A protein surface on which charged side chains lie among nonpolar ones poses a problem of balance: a binder must cover the hydrophobic groups without stripping water from charges that it cannot pair. The target here, a zinc finger DksA/TraR C4-type domain-containing protein, presents such a surface, a mostly helical site where arginines and glutamates mingle with leucines and isoleucines. The binder is a nanobody. All structures are computed models of the complex, and all binding outcomes are predictions drawn from them, not measurements.

Target sequence: MDGTTSLNDGRLRGQDLDAPERGAHGHEASRPAAGDLTREQIEELTALLLERRRGDQAEAERLAESLGIVLSARSDATADDEHDPEGPTLSSEWSRLQALRGETSDDIRAVDAALDRIRQGTYGACARCGSPIGVDRLRARPTAELCIGCALVVDS

Starting nanobody: QVQLQESGGGSVQAGGSLRLSCVASGSGFSIIDMDWYRQAPGKQRELVAGILSNGNTFYGDFVKGRFTISRDNAKNTVYLQMDSLKPEDTAVYYCAALVLGPDPPLESYWGHGTQVTVSS

Predicted complex (target, then binder):
Amino acid sequence: MDGTTSLNDGRLRGQDLDAPERGAHGHEASRPAAGDLTREQIEELTALLLERRRGDQAEAERLAESLGIVLSARSDATADDEHDPEGPTLSSEWSRLQALRGETSDDIRAVDAALDRIRQGTYGACARCGSPIGVDRLRARPTAELCIGCALVVDS
Amino acid sequence: QVQLQESGGGSVQAGGSLRLSCVASGSGFSIIDMDWYRQAPGKQRELVAGILSNGNTFYGDFVKGRFTISRDNAKNTVYLQMDSLKPEDTAVYYCAALVLGPDPPLESYWGHGTQVTVSS
């Protein structure tokens, strides 16, 4: 589903406003434990995900600016392009920037999916086998959905 | 429940300085991220600066070293020091916080905003 989750402003939020009061019954006993992560580890990993998302957002903005510059240079260069050494270079630069834009967009989606798993209480559990992914793996790859064992299976 | 209260806005001449404060009140929550956003008339809201619970800071490109975000954990307060202000910085400035709580586990809150006006 490609809902219009508005994350353009570099925030995790983008949906509705504040949460209305839920009354006095929001007890901890109703939250499932997933992935054997402590509250402090979830705080740490949430901050890592947010930091990563901010870097991706800033990179997306820089790529958009660079693509605009390349488009402008291509328009100007076509008037002088008889053996213009920048012609093939501009086409290669366009392709490279578009690939980076795609990679950045994919990472933003993976980060947002990981944050959604935190909201749902399922973060840290392997999506394939249910075992803990492990805090050290999540520190290195906070968007990971699979434990190392299951990740090796799907990469084959 | 977490409530955010901004203060420190006002009018200043170009080249001047202002210090915004945002106080978070409430209990039972860990504040993971506190941000400042701004919105000028007719423009989209944009990130000015943010500070994560791990101390990492982030700034919008337009800031160019003129603003500094800092955090006082004992007071649950975030500050935005704005120096070398320009008329283009005129906007309503909003505090936002992402909070890790027991239920729901992750929730964000917004302040009501404080006006900053920079005269040429």

Residues are numbered sequentially along each chain, not by an antibody scheme. Each variant is made from and compared with the reference, the best design up to that point, which is initially the starting nanobody.

Assuming the binder acquires D35G in CDR1, the complex is predicted to be far less stable. Binder Asp35 forms a salt bridge with target Arg54, and with glycine in its place the model finds no reliable arrangement of the two chains. Loss of that charge pair is the likely cause, and Asp35 is retained.

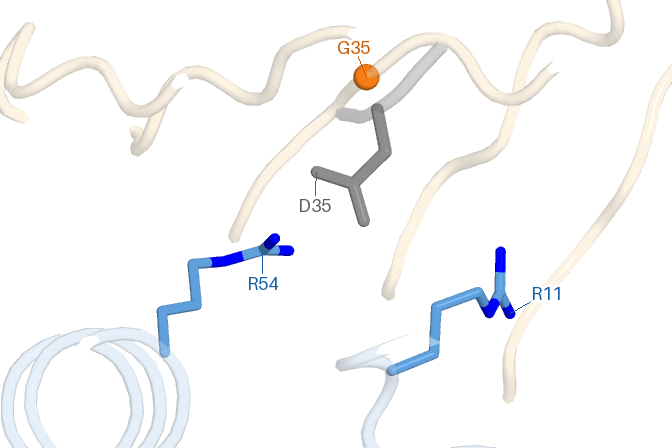
D35G near target Arg11 and Arg54, overlaid on the reference pose, with the old side chain gray, the new residue orange and target residues blue. These views use one predicted model apiece and draw its polar contacts as dashes; some don't hold up in repeat predictions, and the text doesn't count them.

Should L52S be adopted in CDR2, the target is expected to be held more weakly. Binder Leu52 rests against target Leu50 and Glu51, whereas the serine variant has no well-defined binding mode. A short hydroxyl side chain probably cannot replace that nonpolar cover, and the reference stands.

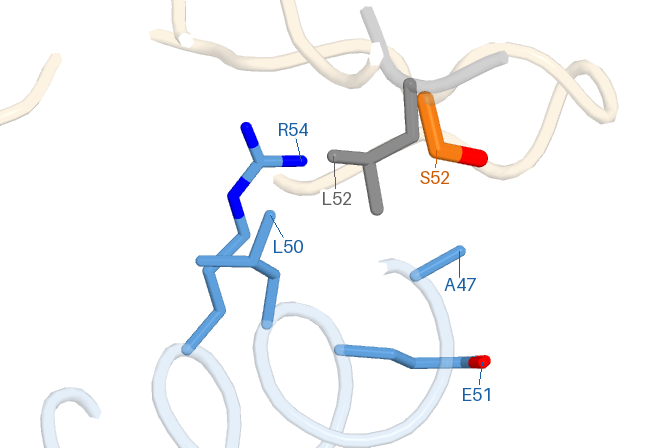
L52S with target Ala47, Leu50, Glu51 and Arg54.

The sequence containing L100V, in CDR3, binds the target more tightly in the prediction. Binder Leu100 lies against target Ile42 and Glu43, and its backbone hydrogen-bonds to target Arg39. With valine the binder shifts, and of these contacts only Glu43 remains. The local contacts do not explain the gain, although the shorter side chain may allow a better overall seating. L100V is carried forward.

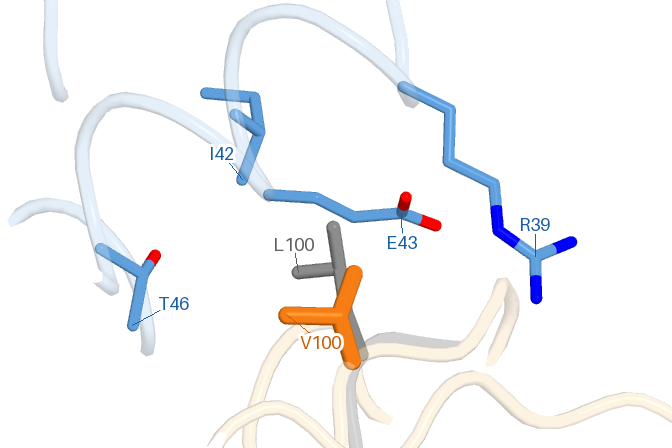
L100V with target Arg39, Ile42, Glu43 and Thr46.

Against the target, the CDR1 variant D33L is predicted to perform far worse than the reference. Binder Asp33 touches target Leu50 and pairs with target Arg54. Leucine cannot form that salt bridge, and the variant is not placed with any certainty, which suggests that the present arrangement depends on the charge. The change is set aside.

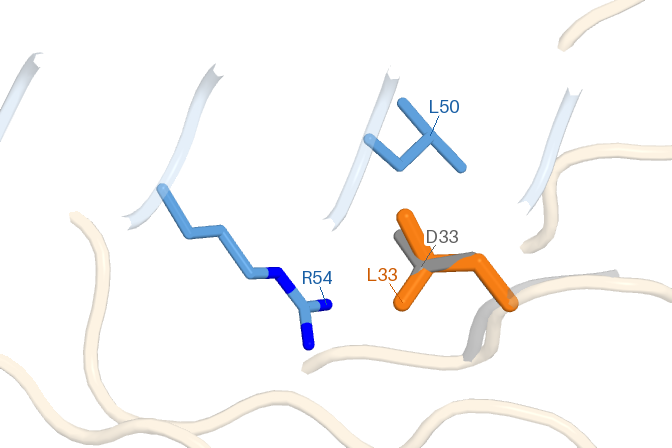
D33L overlaid on the reference pose, with target Leu50 and Arg54.

For the CDR3 variant L98D, the modelled interface binds better. Aspartate touches target Leu50 just as leucine does, but the binder repositions: its Ile32 now reaches target Leu50, and its Val100 and Leu106 both meet target Thr46. The benefit plausibly comes from this added packing elsewhere. L98D joins L100V in the reference.

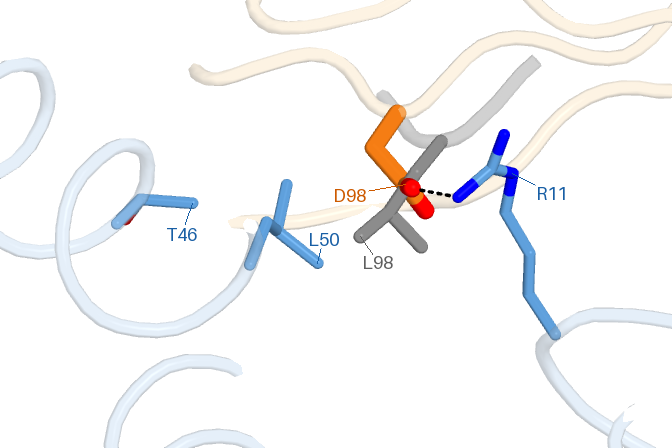
L98D with target Arg11, Thr46 and Leu50.

Assuming the binder acquires F29S in CDR1 together with G101A in CDR3, the computed complex is far less stable. Both original residues only graze target Arg39, yet the variant has no dependable pose. Phe29 may support the shape of its loop, and Gly101 may permit a particular backbone turn, but the two effects cannot be separated here. Neither change is kept.

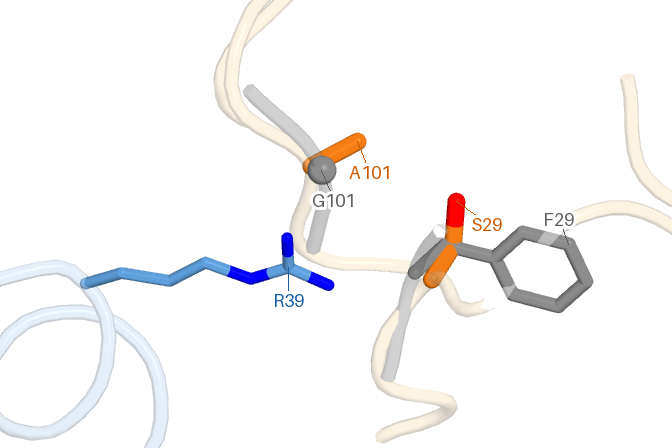
F29S and G101A overlaid on the reference pose, with target Arg39.

Should G101R be adopted alone, the predicted hold on the target is much weaker. The glycine's marginal contact with target Arg39 gives way to an unresolved complex. Arginine would bring bulk and a like charge toward Arg39, though a need for glycine's small size or backbone freedom would fit both variants at this position. Gly101 stays.

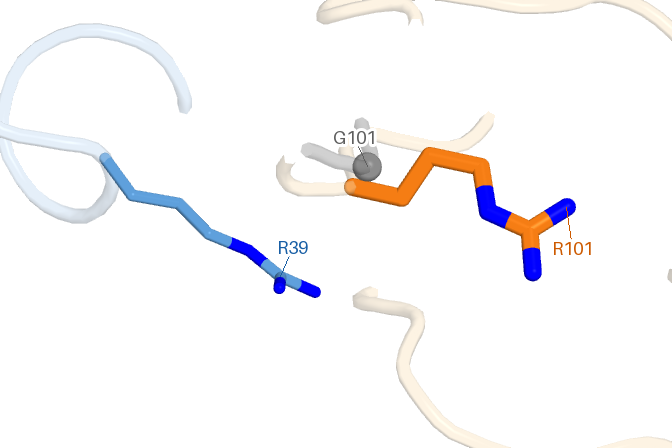
G101R overlaid on the reference pose, with target Arg39.

The sequence containing N54Y, in CDR2, is predicted to bind more loosely. Binder Asn54 makes only glancing contact with target Glu51, while tyrosine settles against target Ala47. The new contact does not account for the decline, and it shows that added packing need not help. The reference is unchanged.

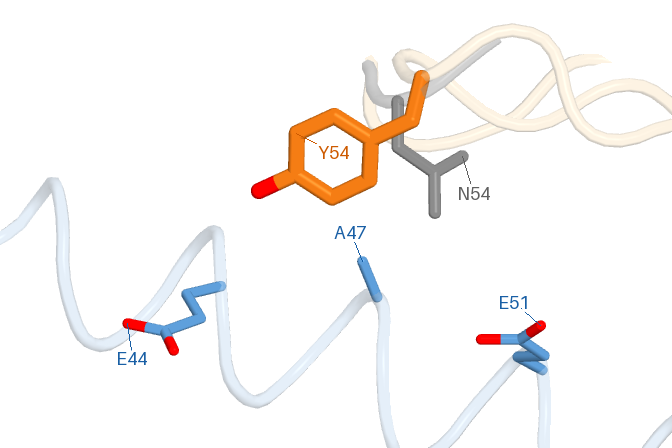
N54Y with target Glu44, Ala47 and Glu51.

Against the target, the D35E variant performs worse than the reference in the model. Binder Asp35 pairs with target Arg54 alone, whereas the longer glutamate also bridges to target Arg11 and Arg13. The extra charge pairs may fail to repay the cost of ordering flexible side chains and removing their water. Aspartate is again retained.

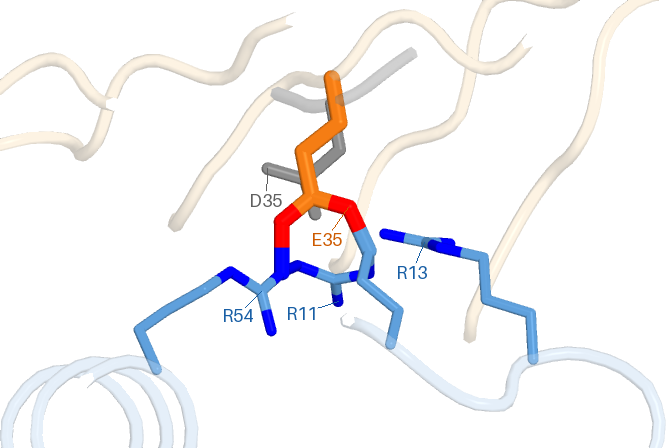
D35E with target Arg11, Arg13 and Arg54.

For the CDR3 variant P104G, the interface is predicted to bind worse. Binder Pro104 has no persistent contact with the target, and glycine merely brushes target Ile42. The binder moves, however, so that its Gly101 gains a backbone hydrogen bond to target Arg39 while its Leu106 leaves target Ile118. The rigid proline probably helps to position the loop, and it is kept.

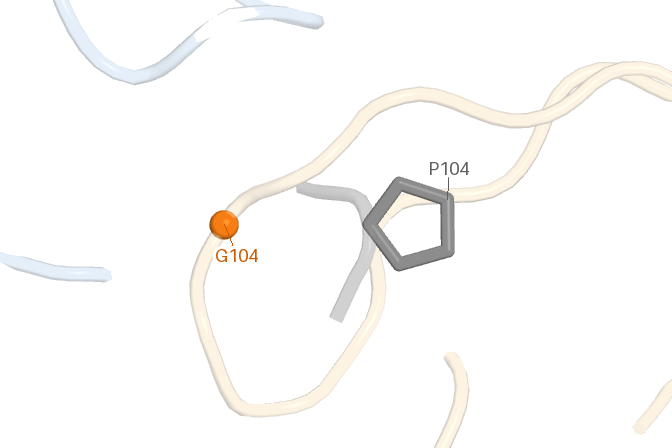
P104G, with the reference binder overlaid on the variant's pose.

Assuming the binder acquires E107P in CDR3, the complex is expected to be far less stable. Binder Glu107 does not engage the target consistently, so no lost contact explains why the variant lacks a credible pose. Proline restricts the backbone and removes an amide hydrogen, which could distort the loop next to Leu106. The change is dropped.

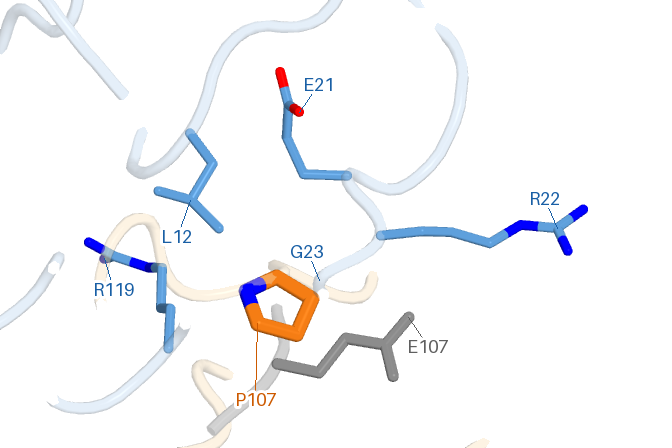
E107P overlaid on the reference pose, with target Leu12, Glu21, Arg22, Gly23 and Arg119.

Should D33L in CDR1 and S108T in CDR3 be adopted together, the target is predicted to be held far more tightly. In this reference, binder Asp33 only skims target Leu50 and Arg54, and binder Ser108 has no steady partner. In the shifted pose of the variant, Leu33 packs against target Leu50, Thr108 against target Arg11, and binder Leu106 additionally reaches target Leu115.

The contrast with the earlier D33L variant may arise because Asp33, since L98D, no longer has a salt bridge to lose. S108T may also contribute, and neither change can be credited alone. Both enter the reference.

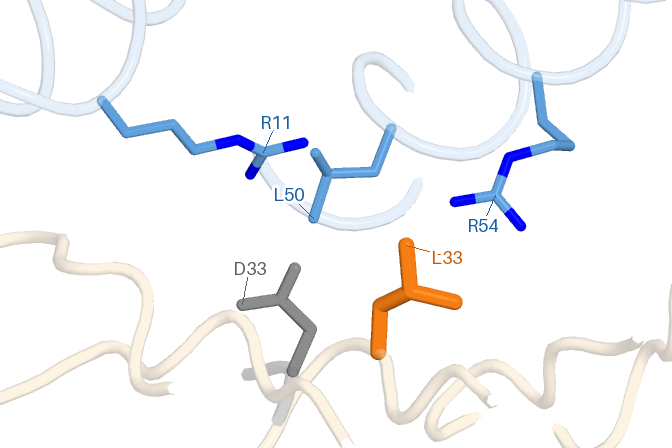
D33L with target Arg11, Leu50 and Arg54.

The sequence containing I32G, in CDR1, binds far more loosely in the prediction. Binder Ile32 spans target Glu43, Thr46, Ala47 and Leu50, along one face of a helix. Glycine has no side chain to cover that stretch, which probably explains why no convincing complex emerges. Ile32 is retained.

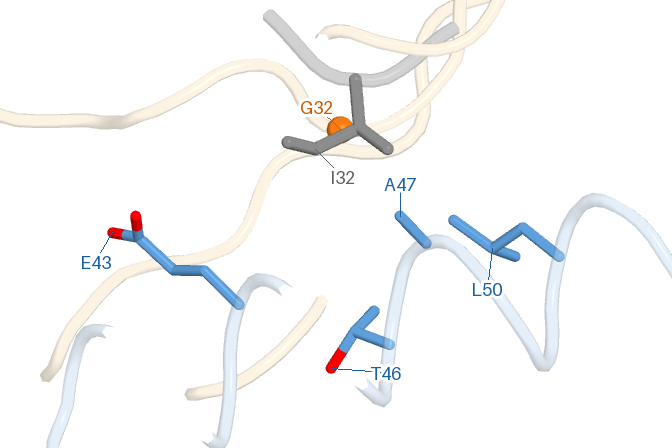
I32G with target Glu43, Thr46, Ala47 and Leu50.

Against the target, the D98G variant is computed to perform far worse than the reference. By this stage binder Asp98 forms a salt bridge with target Arg11 as well as touching target Leu50. Glycine removes the side chain behind both interactions, a likely reason that the binder's placement becomes uncertain. Asp98 stays.

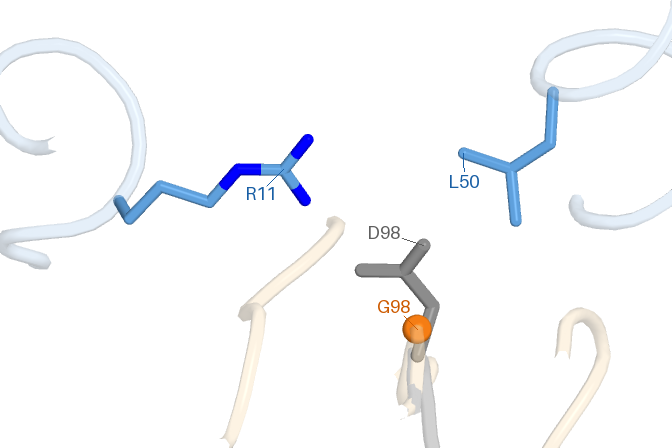
D98G overlaid on the reference pose, with target Arg11 and Leu50.

For the CDR3 variant L106Q, the modelled interface binds far worse. Binder Leu106 sits among target Thr46, Leu115, Ile118 and Arg119. Glutamine, in an altered pose, keeps Ile118 and hydrogen-bonds to Arg119, but loses Thr46 and Leu115. The polar bond appears to be poor compensation on this largely nonpolar patch, and leucine is kept.

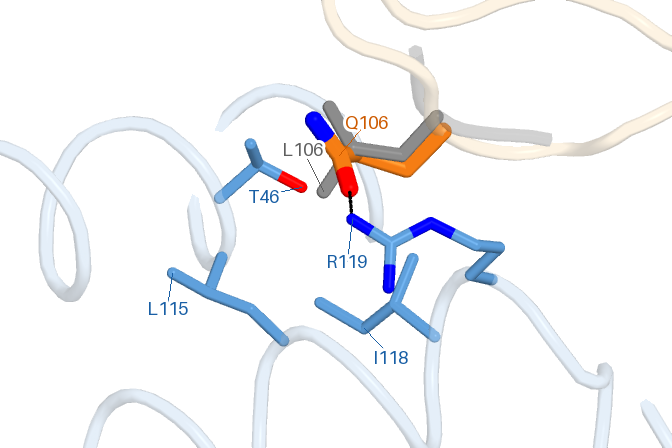
L106Q with target Thr46, Leu115, Ile118 and Arg119.

Assuming the binder acquires D98L, restoring the starting residue, the predicted complex is far less stable. No trustworthy pose is found. Leucine could in principle still touch target Leu50 but cannot pair with target Arg11. Taken with D98G, this suggests that the interface now relies on the carboxylate, although the starting arrangement accommodates leucine. The reference stands.

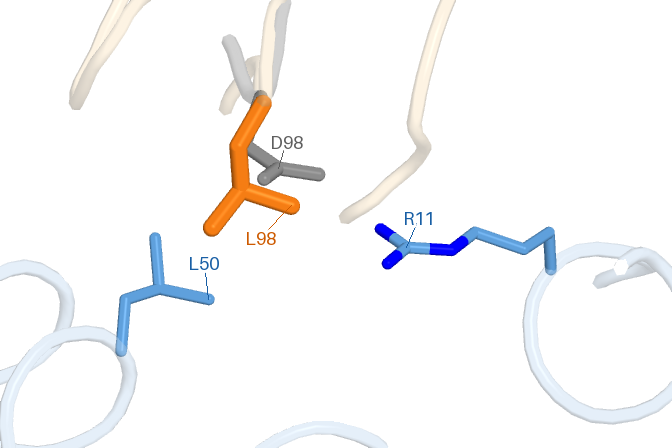
D98L overlaid on the reference pose, with target Arg11 and Leu50.

Should F58N be adopted in CDR2, the target is expected to be held about equally tightly. Binder Phe58 lies against target Glu51 and Arg54. Asparagine gives up Glu51 but stays against Arg54 and hydrogen-bonds to it, while binder Ser30 gains a hydrogen bond to target Arg39. The polar gains seem to offset the lost ring, and without a clear advantage the change is not carried forward.

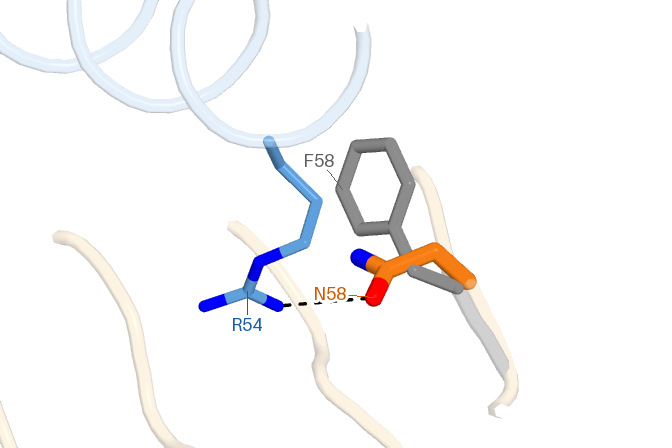
F58N with target Arg54, the reference binder overlaid on the variant's pose.

The sequence containing S53N in CDR2 and L106S in CDR3 is predicted to bind more loosely. Binder position 53 hardly reaches target Ala47 with either residue. Ser106 keeps only target Ile118 among the leucine's partners, and as the binder shifts, its Glu107 forms a salt bridge with target Arg119. Reduced packing at position 106 would agree with L106Q, although the two changes are not tested separately. Neither is kept.

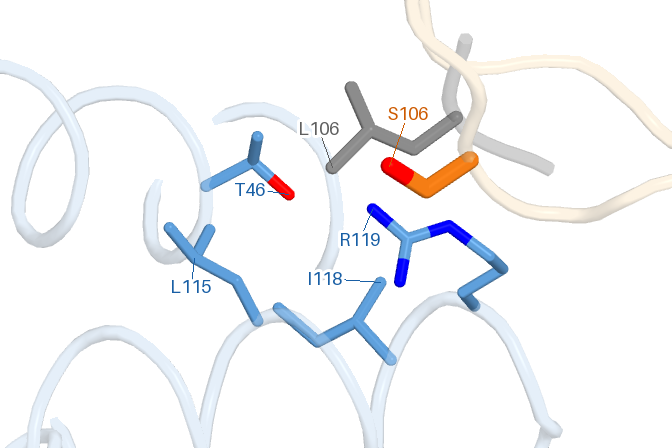
L106S with target Thr46, Leu115, Ile118 and Arg119.

The best design overall carries D33L, L98D, L100V and S108T. It is predicted to bind far better than the starting nanobody, and its interface is modelled with confidence.

Final nanobody: QVQLQESGGGSVQAGGSLRLSCVASGSGFSIILMDWYRQAPGKQRELVAGILSNGNTFYGDFVKGRFTISRDNAKNTVYLQMDSLKPEDTAVYYCAADVVGPDPPLETYWGHGTQVTVSS

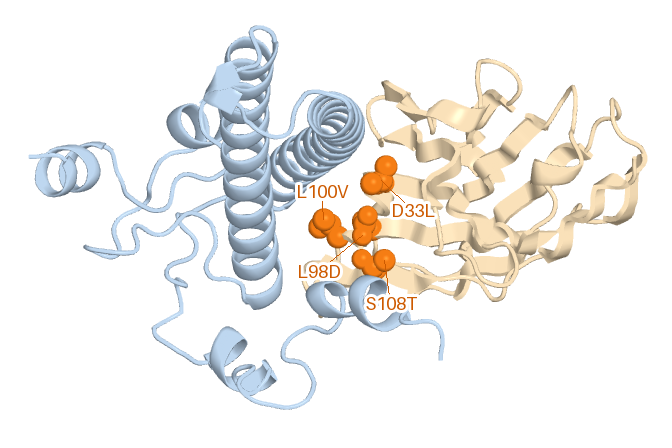
The whole final complex, with the target pale blue, the binder pale orange and the side chains that differ from the start as orange spheres.

The predictions favor a binder that lays aliphatic side chains along the target's helices and sets short acidic ones against the neighboring arginines. Binder Ile32 covers the helical face from target Glu43 to Leu50, flanked by Val100 on target Arg39, Glu43 and Thr46, Leu33 on target Leu50, and Leu52 on target Glu51. Binder Leu106 occupies the patch formed by target Thr46, Leu115, Ile118 and Arg119. The favored charge pairs are binder Asp35 with target Arg54 and binder Asp98 with target Arg11, which binder Thr108 also touches. Leucine at position 33 is favored only in the company of Asp98 and Thr108, while position 58 accepts either phenylalanine or asparagine.

The predictions disfavor small or polar replacements at binder positions 32, 52 and 106, removal of either paired aspartate, lengthening Asp35 to glutamate, and tyrosine at position 54. They also argue against replacing Gly101 or Pro104 or introducing proline at 107, positions that probably shape CDR3 despite making little contact. An extra salt bridge or hydrogen bond does not by itself ensure better predicted binding at this site, and the worth of a change depends on the residues around it.